Minibinder design against HU-beta

The target is the DNA-binding protein HU-beta from Cereibacter.

Target sequence: MTRLNKSDLVSTVAEKVGVSRLAVQTVLDEAVEQIANAVRCGDSITLTGFGSFKPRHRPARTGRNPRTGEAVAIPASTSIGFTPSRRGGV

Starting binder sequence: MDEELLEILKDEENTRRVVEEMDRETLEVAEMALGIGSPMLILMGAAMAAAANKVKSESDPEMRVMYFEIHEELRKSALEMIEELKNQ

Predicted complex (target, then binder):
């Protein structure tokens, strides 16, 4: 019976930082939401010790419809880029 | 914004399928992160889990795309870090 799940990550973080699992989950949920909102608006967010999220411009390109093989123009878009902190690499 | 992904995430059944794949990817990172014991990888995996949960709970397809992209960027960065650790 498999017992590994996503909550094991939250529990591990909570133990390492000395706070409740609920506090960790709440912070992560709010952080993810604020990151998404900021990048959608063209802003960047830096989480010291973890990394930064910023808008990433993706140039227009040609893709392919996998069902038909037909070339599909993919317009330029803005997505999310993430750069990890160098200190956090361990 | 990825227009194909946006159209996919307008549909609730497709969104459920995308979240199922995100959850599988999160577990893959979690297993490696917990096995390595890297605090950074563990936190990245936890943030991936949070991003997947946000796609599941979000009703705005544009925000679903944003949360999906956060998950994907964290996954790519985590896998790169894992590869670097293997080459140490």
């Amino acid at each position: 019976m498999t017992r590994l799940n996503k909550s094991d990550l939250v529990s591990t973080v909570a133990e390492k930082v000395g706070v409740s699992r609920l506090a960790v989950q709440t912070v992560l949920d709010e952080a993810v939401e604020q990151i998404a909102n900021a990048v959608r608006c063209g802003d960047s967010i830096t989480l010291t010790g973890f990394g930064s999220f910023k808008p990433r411009h993706r140039p227009a390109r040609t893709g392919r419809n996998p069902r038909t093989g037909e070339a599909v123009a993919i317009p330029a878009s803005t997505s999310i880029g993430f750069t990890p902190s160098r200190r956090g690499g361990v | 914004m990825d227009e194909e992904l946006l159209e996919i995430l307008k549909d609730e059944e497709n969104t459920r399928r995308v979240v199922e794949e995100m959850d599988r990817e999160t577990l893959e990172v979690a297993e490696m992160a917990l096995g390595i014991g890297s605090p950074m990888l563990i936190l990245m995996g936890a943030a991936m889990a949070a991003a997947a949960n946000k796609v599941k709970s979000e009703s705005d397809p544009e925000m679903r795309v944003m949360y999906f992209e956060i998950h994907e960027e964290l996954r790519k960065s985590a896998l790169e870090m894992i590869e670097e650790l293997k080459n140490q």

All structures and binding outcomes here are computer predictions, not measurements.

The first mutant changes binder M66->K. In the starting design, which is the initial reference, M66 sits in helix 4 against target A36, V39, R40 and I80. In simulations of the complex, the mutant is predicted to bind far less favorably than the reference. It has no reliable pose. Lysine probably suits this spot poorly because it brings a charge into a largely nonpolar patch, next to the like charge of target R40.

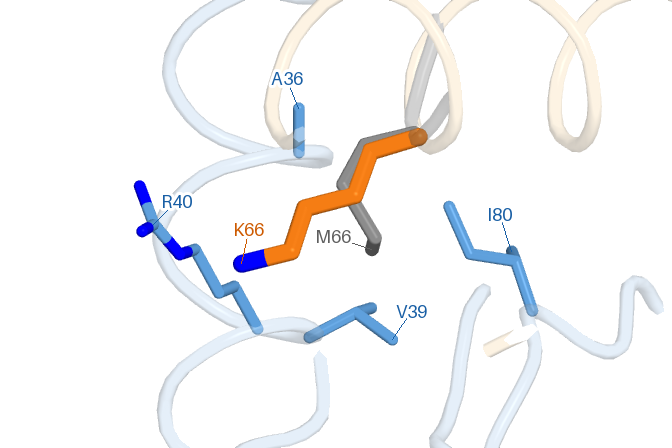
Binder M66->K with target A36, V39, R40 and I80; in the close-ups the old side chain is gray, the new one orange and the target blue. Each close-up shows one of several predicted models, with close polar atoms joined by dashes; the text goes by what most predictions agree on, which may be fewer bonds.

The next mutant combines A51->I in helix 3 with E69->H in helix 4. Binder A51 only grazes target V32, while E69 lies against target S79 and I80. The pair sharply reduces predicted affinity. Again the model cannot place the binder with confidence. Isoleucine may crowd a space sized for alanine, or histidine may fit badly along the target strand, but the two effects cannot be separated.

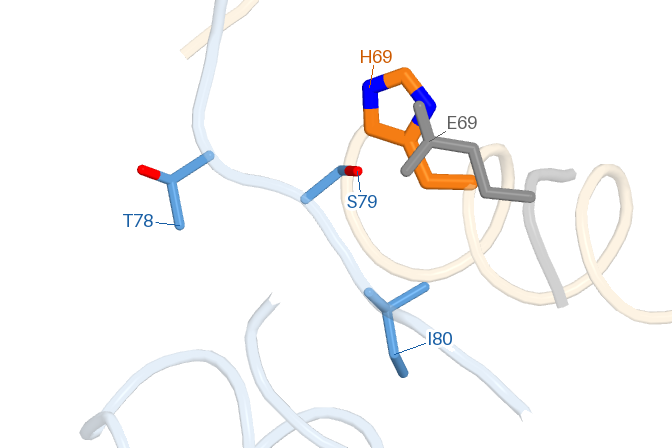
Binder E69->H with target T78, S79 and I80.

I8->F in helix 1 and P39->D in helix 3 replace two binder residues that have no lasting contact with the target. Against the reference, this mutant likely wins on predicted binding, and both changes are carried forward. F8 stays out of the interface, while D39 rests on target K16 and forms a salt bridge with it. Binder S77 also reaches target P84, and binder E84 pairs with target R86. The charge pair at K16 is a plausible source of the gain, although an indirect contribution from F8 cannot be excluded.

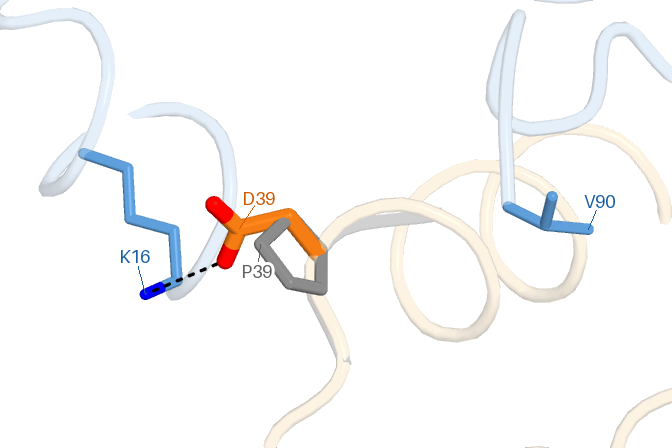
Binder P39->D with target K16 and V90.

D23->E and E73->Q alter two acidic binder residues. D23, in helix 2, forms a salt bridge with target K6. E73, in helix 4, forms one with target R56 and lies along target I80, G81 and F82. The mutant loses heavily to the reference on predicted affinity. No dependable pose emerges. Lengthening one acid and neutralizing the other could disturb both salt bridges, but this mutant does not show which change matters.

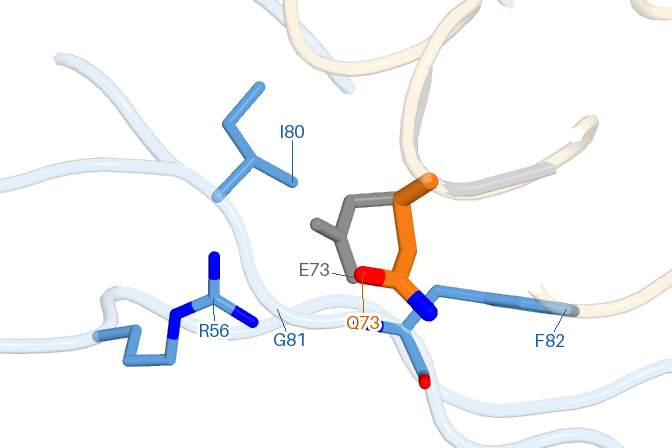
Binder E73->Q with target R56, I80, G81 and F82.

L34->M changes a helix 2 leucine that packs against target L4, L9 and T12. It probably impairs modelled binding severely. The binder adopts a different pose, in which M34 has no stable partner. Methionine is hydrophobic too, but more flexible, and may anchor this version of the binder less well. With the whole pose shifted, a local explanation is uncertain.

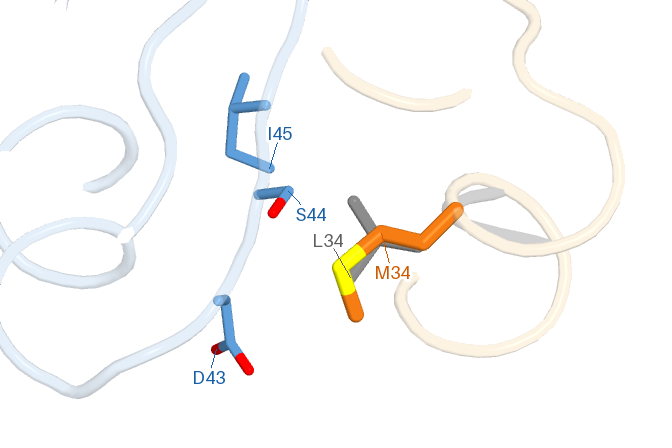
Binder L34->M in superimposed models, with target D43, S44 and I45.

The change A49->L enlarges a helix 3 residue that touches target K6. The predicted effect is a tighter hold on the target, and this mutant becomes the reference. L49 still packs on K6. Binder L27 now meets K6 as well, and binder A46 meets target L9, while binder L34, D39 and I42 lose packing on target L9, K16 and T12 respectively. A larger nonpolar side chain may cover the aliphatic stem of K6 better than alanine does.

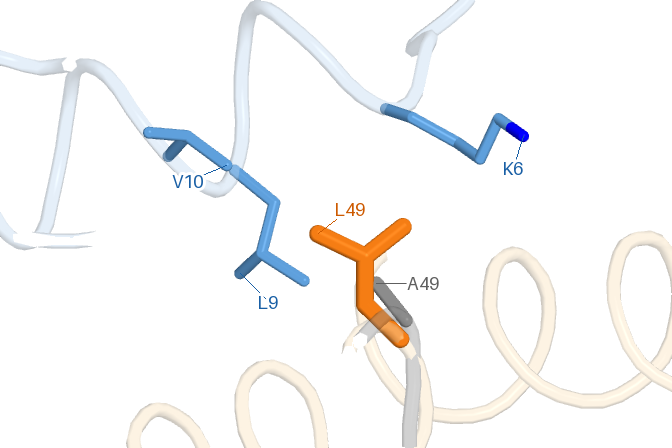
Binder A49->L with target K6, L9 and V10.

A47->L and K56->Q both lie in helix 3. Binder A47 just brushes target V32, and K56 makes no persistent contact. In simulations, the mutant is predicted to bind more favorably than the reference, so both changes are kept. L47 reaches target L28 and F50, whereas Q56 stays clear of the target. Binder A46 shifts from target L9 to L28, and binder N53 hydrogen bonds to target K6. Filling the hydrophobic space by L28 and F50 is the likeliest explanation, though neither change is tested alone.

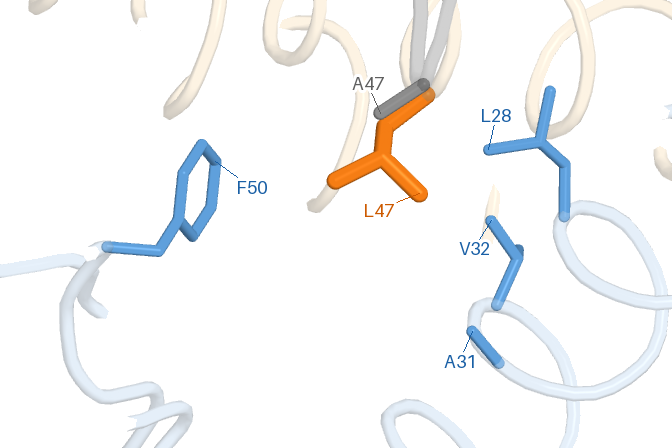
Binder A47->L with target L28, A31, V32 and F50.

L34->M and E73->Q are now tried together. In the current reference, binder L34 touches target L4 and T12, and E73 lies on target I80 and G81 and hydrogen bonds to the backbone of F82. The pair is roughly neutral for predicted affinity and is not kept. M34 packs on L4, L9 and T12, while Q73 touches G81 and F82 without the hydrogen bond. Both changes appear earlier in mutants that fare badly, so their cost seems to depend on the rest of the binder. The added leucines at 47 and 49 may make the pose more forgiving. The result also casts some suspicion on D23->E in the earlier pair.

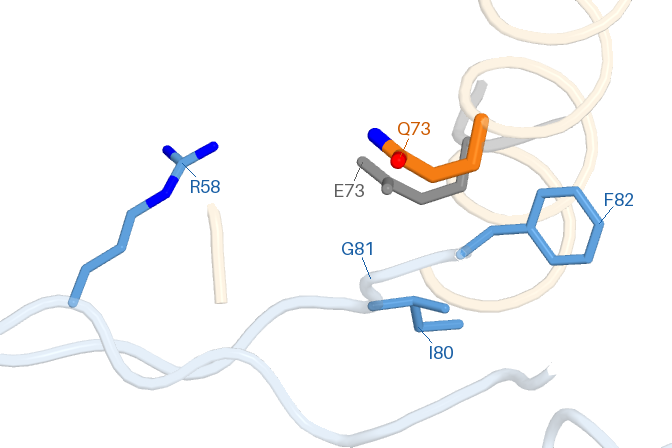
Binder E73->Q with target R58, I80, G81 and F82.

A30->L enlarges a helix 2 alanine that rests on target L9. Against the reference, it likely loses on computed binding by a wide margin. L30 still touches L9, but binder L47 comes off target L28 and binder L49 off target V10. New contacts from binder A50 to target V32 and binder E73 to target F82 do not compensate. Alanine probably fills this space already, so leucine pushes neighboring residues out of place.

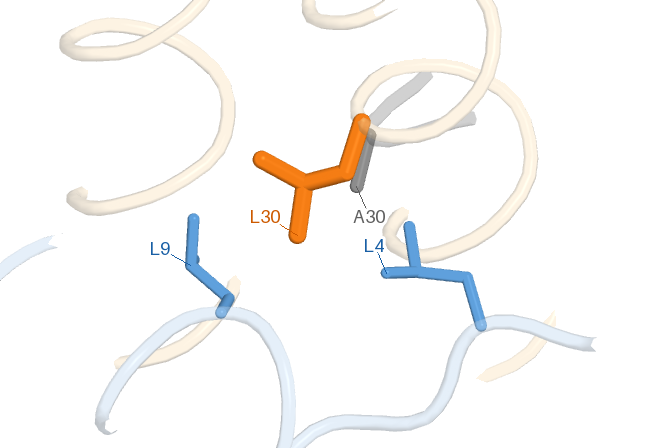
Binder A30->L with target L4 and L9.

L49->V shortens a binder residue that by now spans target K6, L9 and V10. The mutant about ties with the reference on predicted affinity, and leucine stays. V49 retains only K6, and several contacts go, including binder N53's hydrogen bond to K6. Meanwhile binder L34, I42 and A50 gain contact with target L9, T12 and D29 respectively. This repacking may offset the losses, suggesting that a medium-sized aliphatic residue is enough at 49.

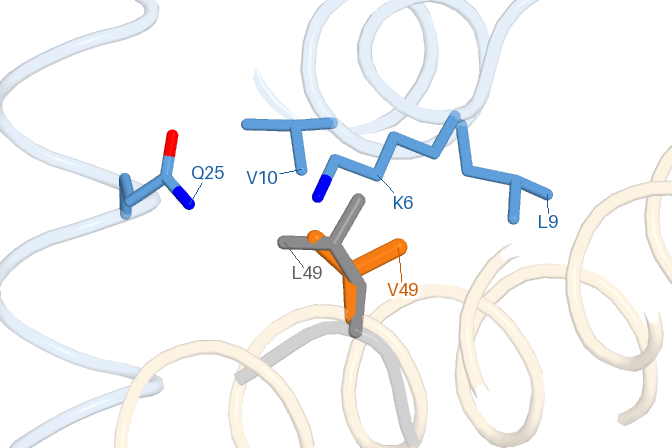
Binder L49->V with target K6, L9, V10 and Q25.

A50->N replaces a helix 3 alanine that packs on target L28. The change is expected to impair binding, and it is dropped. N50 keeps the contact, but binder A46 loses its own with L28. A larger, polar amide is likely a poor match for close packing against a leucine.

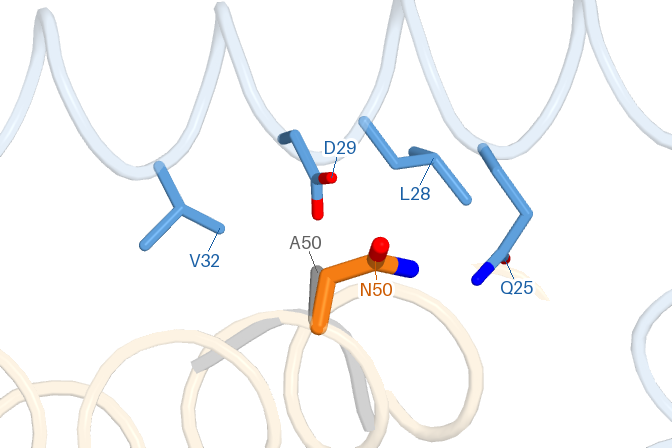
Binder A50->N with target Q25, L28, D29 and V32.

The next changes are Y67->N and E73->W, both in helix 4. Binder Y67 covers target V32, E33 and A36, and E73 runs along target I80 to F82. The predicted effect is a much looser hold. N67 hardly reaches V32 and A36. W73 packs on G81 and F82 and hydrogen bonds to the backbone of I80. Binder M40 and M44 lose target P84 and F82 respectively, and binder M1 loses its backbone hydrogen bond to target T78. Removing the tyrosine's broad surface probably hurts, and the bulky tryptophan may also displace the target strand.

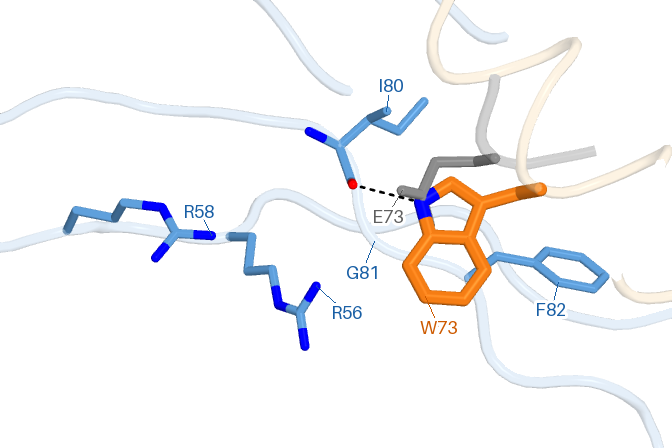
Binder E73->W with target R56, R58, I80, G81 and F82.

L34->N is paired with E69->H. Binder L34 contacts target L4 and T12, and E69 contacts target S79. In simulations, this mutant is predicted to bind far less favorably than the reference. H69 keeps S79, but N34 makes only glancing contact with L4. Binder L27 loses L4, binder L49 loses target V10, and the hydrogen bond from binder N53 to target K6 disappears. Loss of hydrophobic packing at 34 is a reasonable explanation, but E69->H occurs in another poorly performing pair and may share the blame.

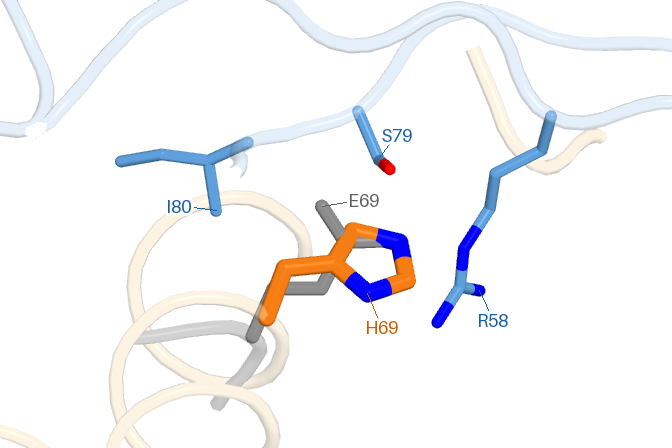
Binder E69->H with target R58, S79 and I80.

L49->W and A50->L enlarge adjacent helix 3 residues. Binder L49 lies over target K6, L9 and V10, and A50 over target L28. Together the changes greatly reduce predicted affinity. W49 touches K6, S7, V10 and Q25, and L50 touches Q25 and L28. Despite this wider reach and some added packing elsewhere, the hydrogen bonds from binder N53 to target K6 and binder E73 to target F82 are lost. The combined bulk probably keeps the binder from seating properly.

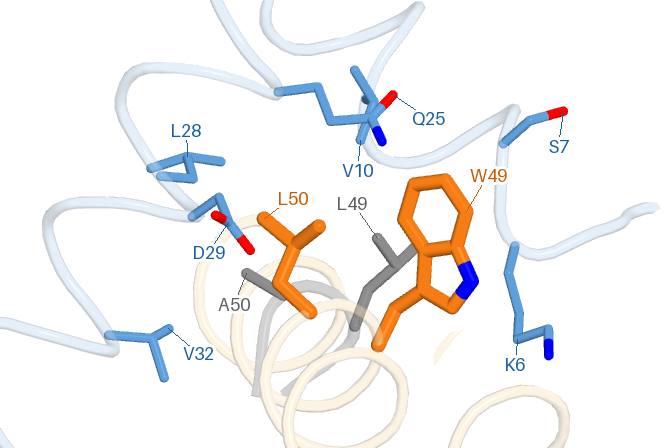
Binder L49->W and A50->L with target K6, S7, V10, Q25, L28, D29 and V32.

L34->K and L49->I replace the binder leucine on target L4 and T12 and the one on target K6, L9 and V10. Against the reference, the mutant likely loses on predicted binding. K34 makes no lasting contact, and binder E31 also stops packing on L4, while I49 keeps K6 and L9. Since valine is tolerated at 49, the charged lysine in a hydrophobic site is the more probable cause, though it is not isolated.

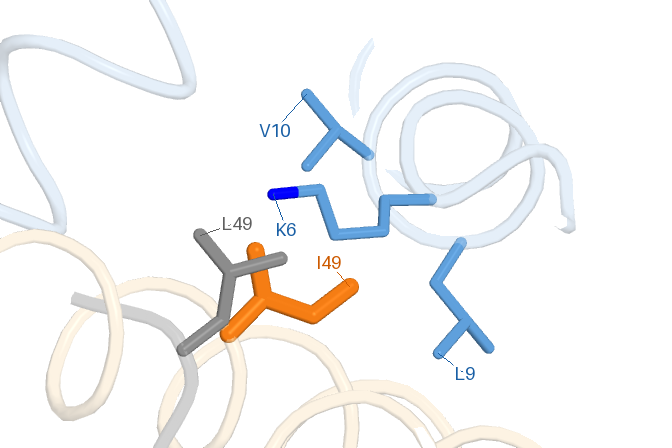
Binder L49->I with target K6, L9 and V10.

I70->Y changes a helix 4 residue that nestles against target I35, A36 and I80. The mutant loses badly to the reference on predicted affinity. Y70 contacts target V32, I35, F53 and I80, but binder L74 loses target F50, and binder E73 loses its hydrogen bond to the F82 backbone. The ring is probably too large for the pocket and levers the nearby part of helix 4 out of position.

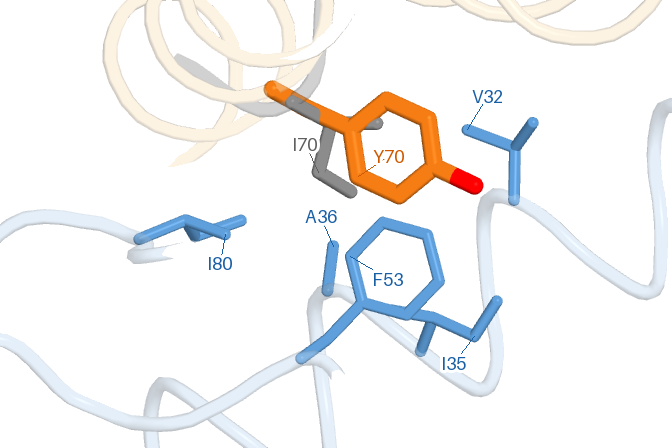
Binder I70->Y with target V32, I35, A36, F53 and I80.

The best design overall carries I8->F, P39->D, A47->L, A49->L and K56->Q. It has a confidently modelled interface and is predicted to bind far better than the starting design.

Final binder sequence: MDEELLEFLKDEENTRRVVEEMDRETLEVAEMALGIGSDMLILMGALMLAAANKVQSESDPEMRVMYFEIHEELRKSALEMIEELKNQ

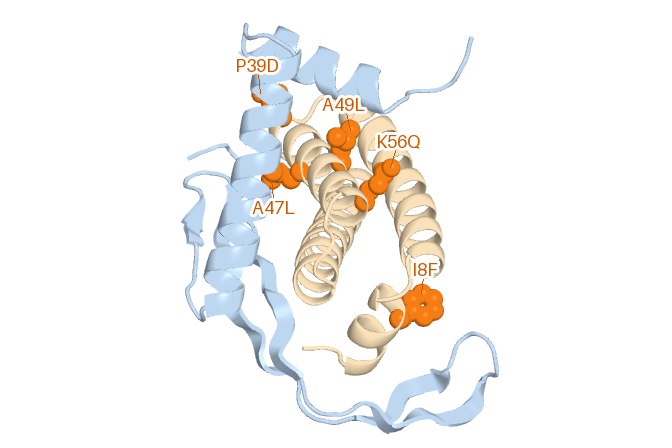
The final complex, with the target pale blue, the binder pale orange and side chains that differ from the start as orange spheres.

The predictions favor a hydrophobic interface with closely matched side chain sizes. On helix 4, they favor M66 against target A36, V39 and R40, and I70 against target I35, A36 and I80. Y67 covers target V32 and A36, and L74 meets target F50, F53 and F82. On helices 2 and 3, they favor leucine at 47 for target L28 and F50, leucine or valine at 49 for target K6, and a nonpolar residue at 34 for target L4, with leucine safer than methionine. Positions 30 and 50 do best as alanine.

Around this core, the favored design pairs binder D23, E31, D39 and D60 with target K6, R3, K16 and R40 respectively, though none of these salt bridges is tested alone. The models argue against lysine at 66, extra bulk at 30 or 70, and asparagine at 50. On the weaker evidence of paired changes, they also disfavor polar residues at 34, a small residue at 67, histidine at 69 and enlarging 49 and 50 together. Reaching more target residues appears to help only when the existing interface stays seated.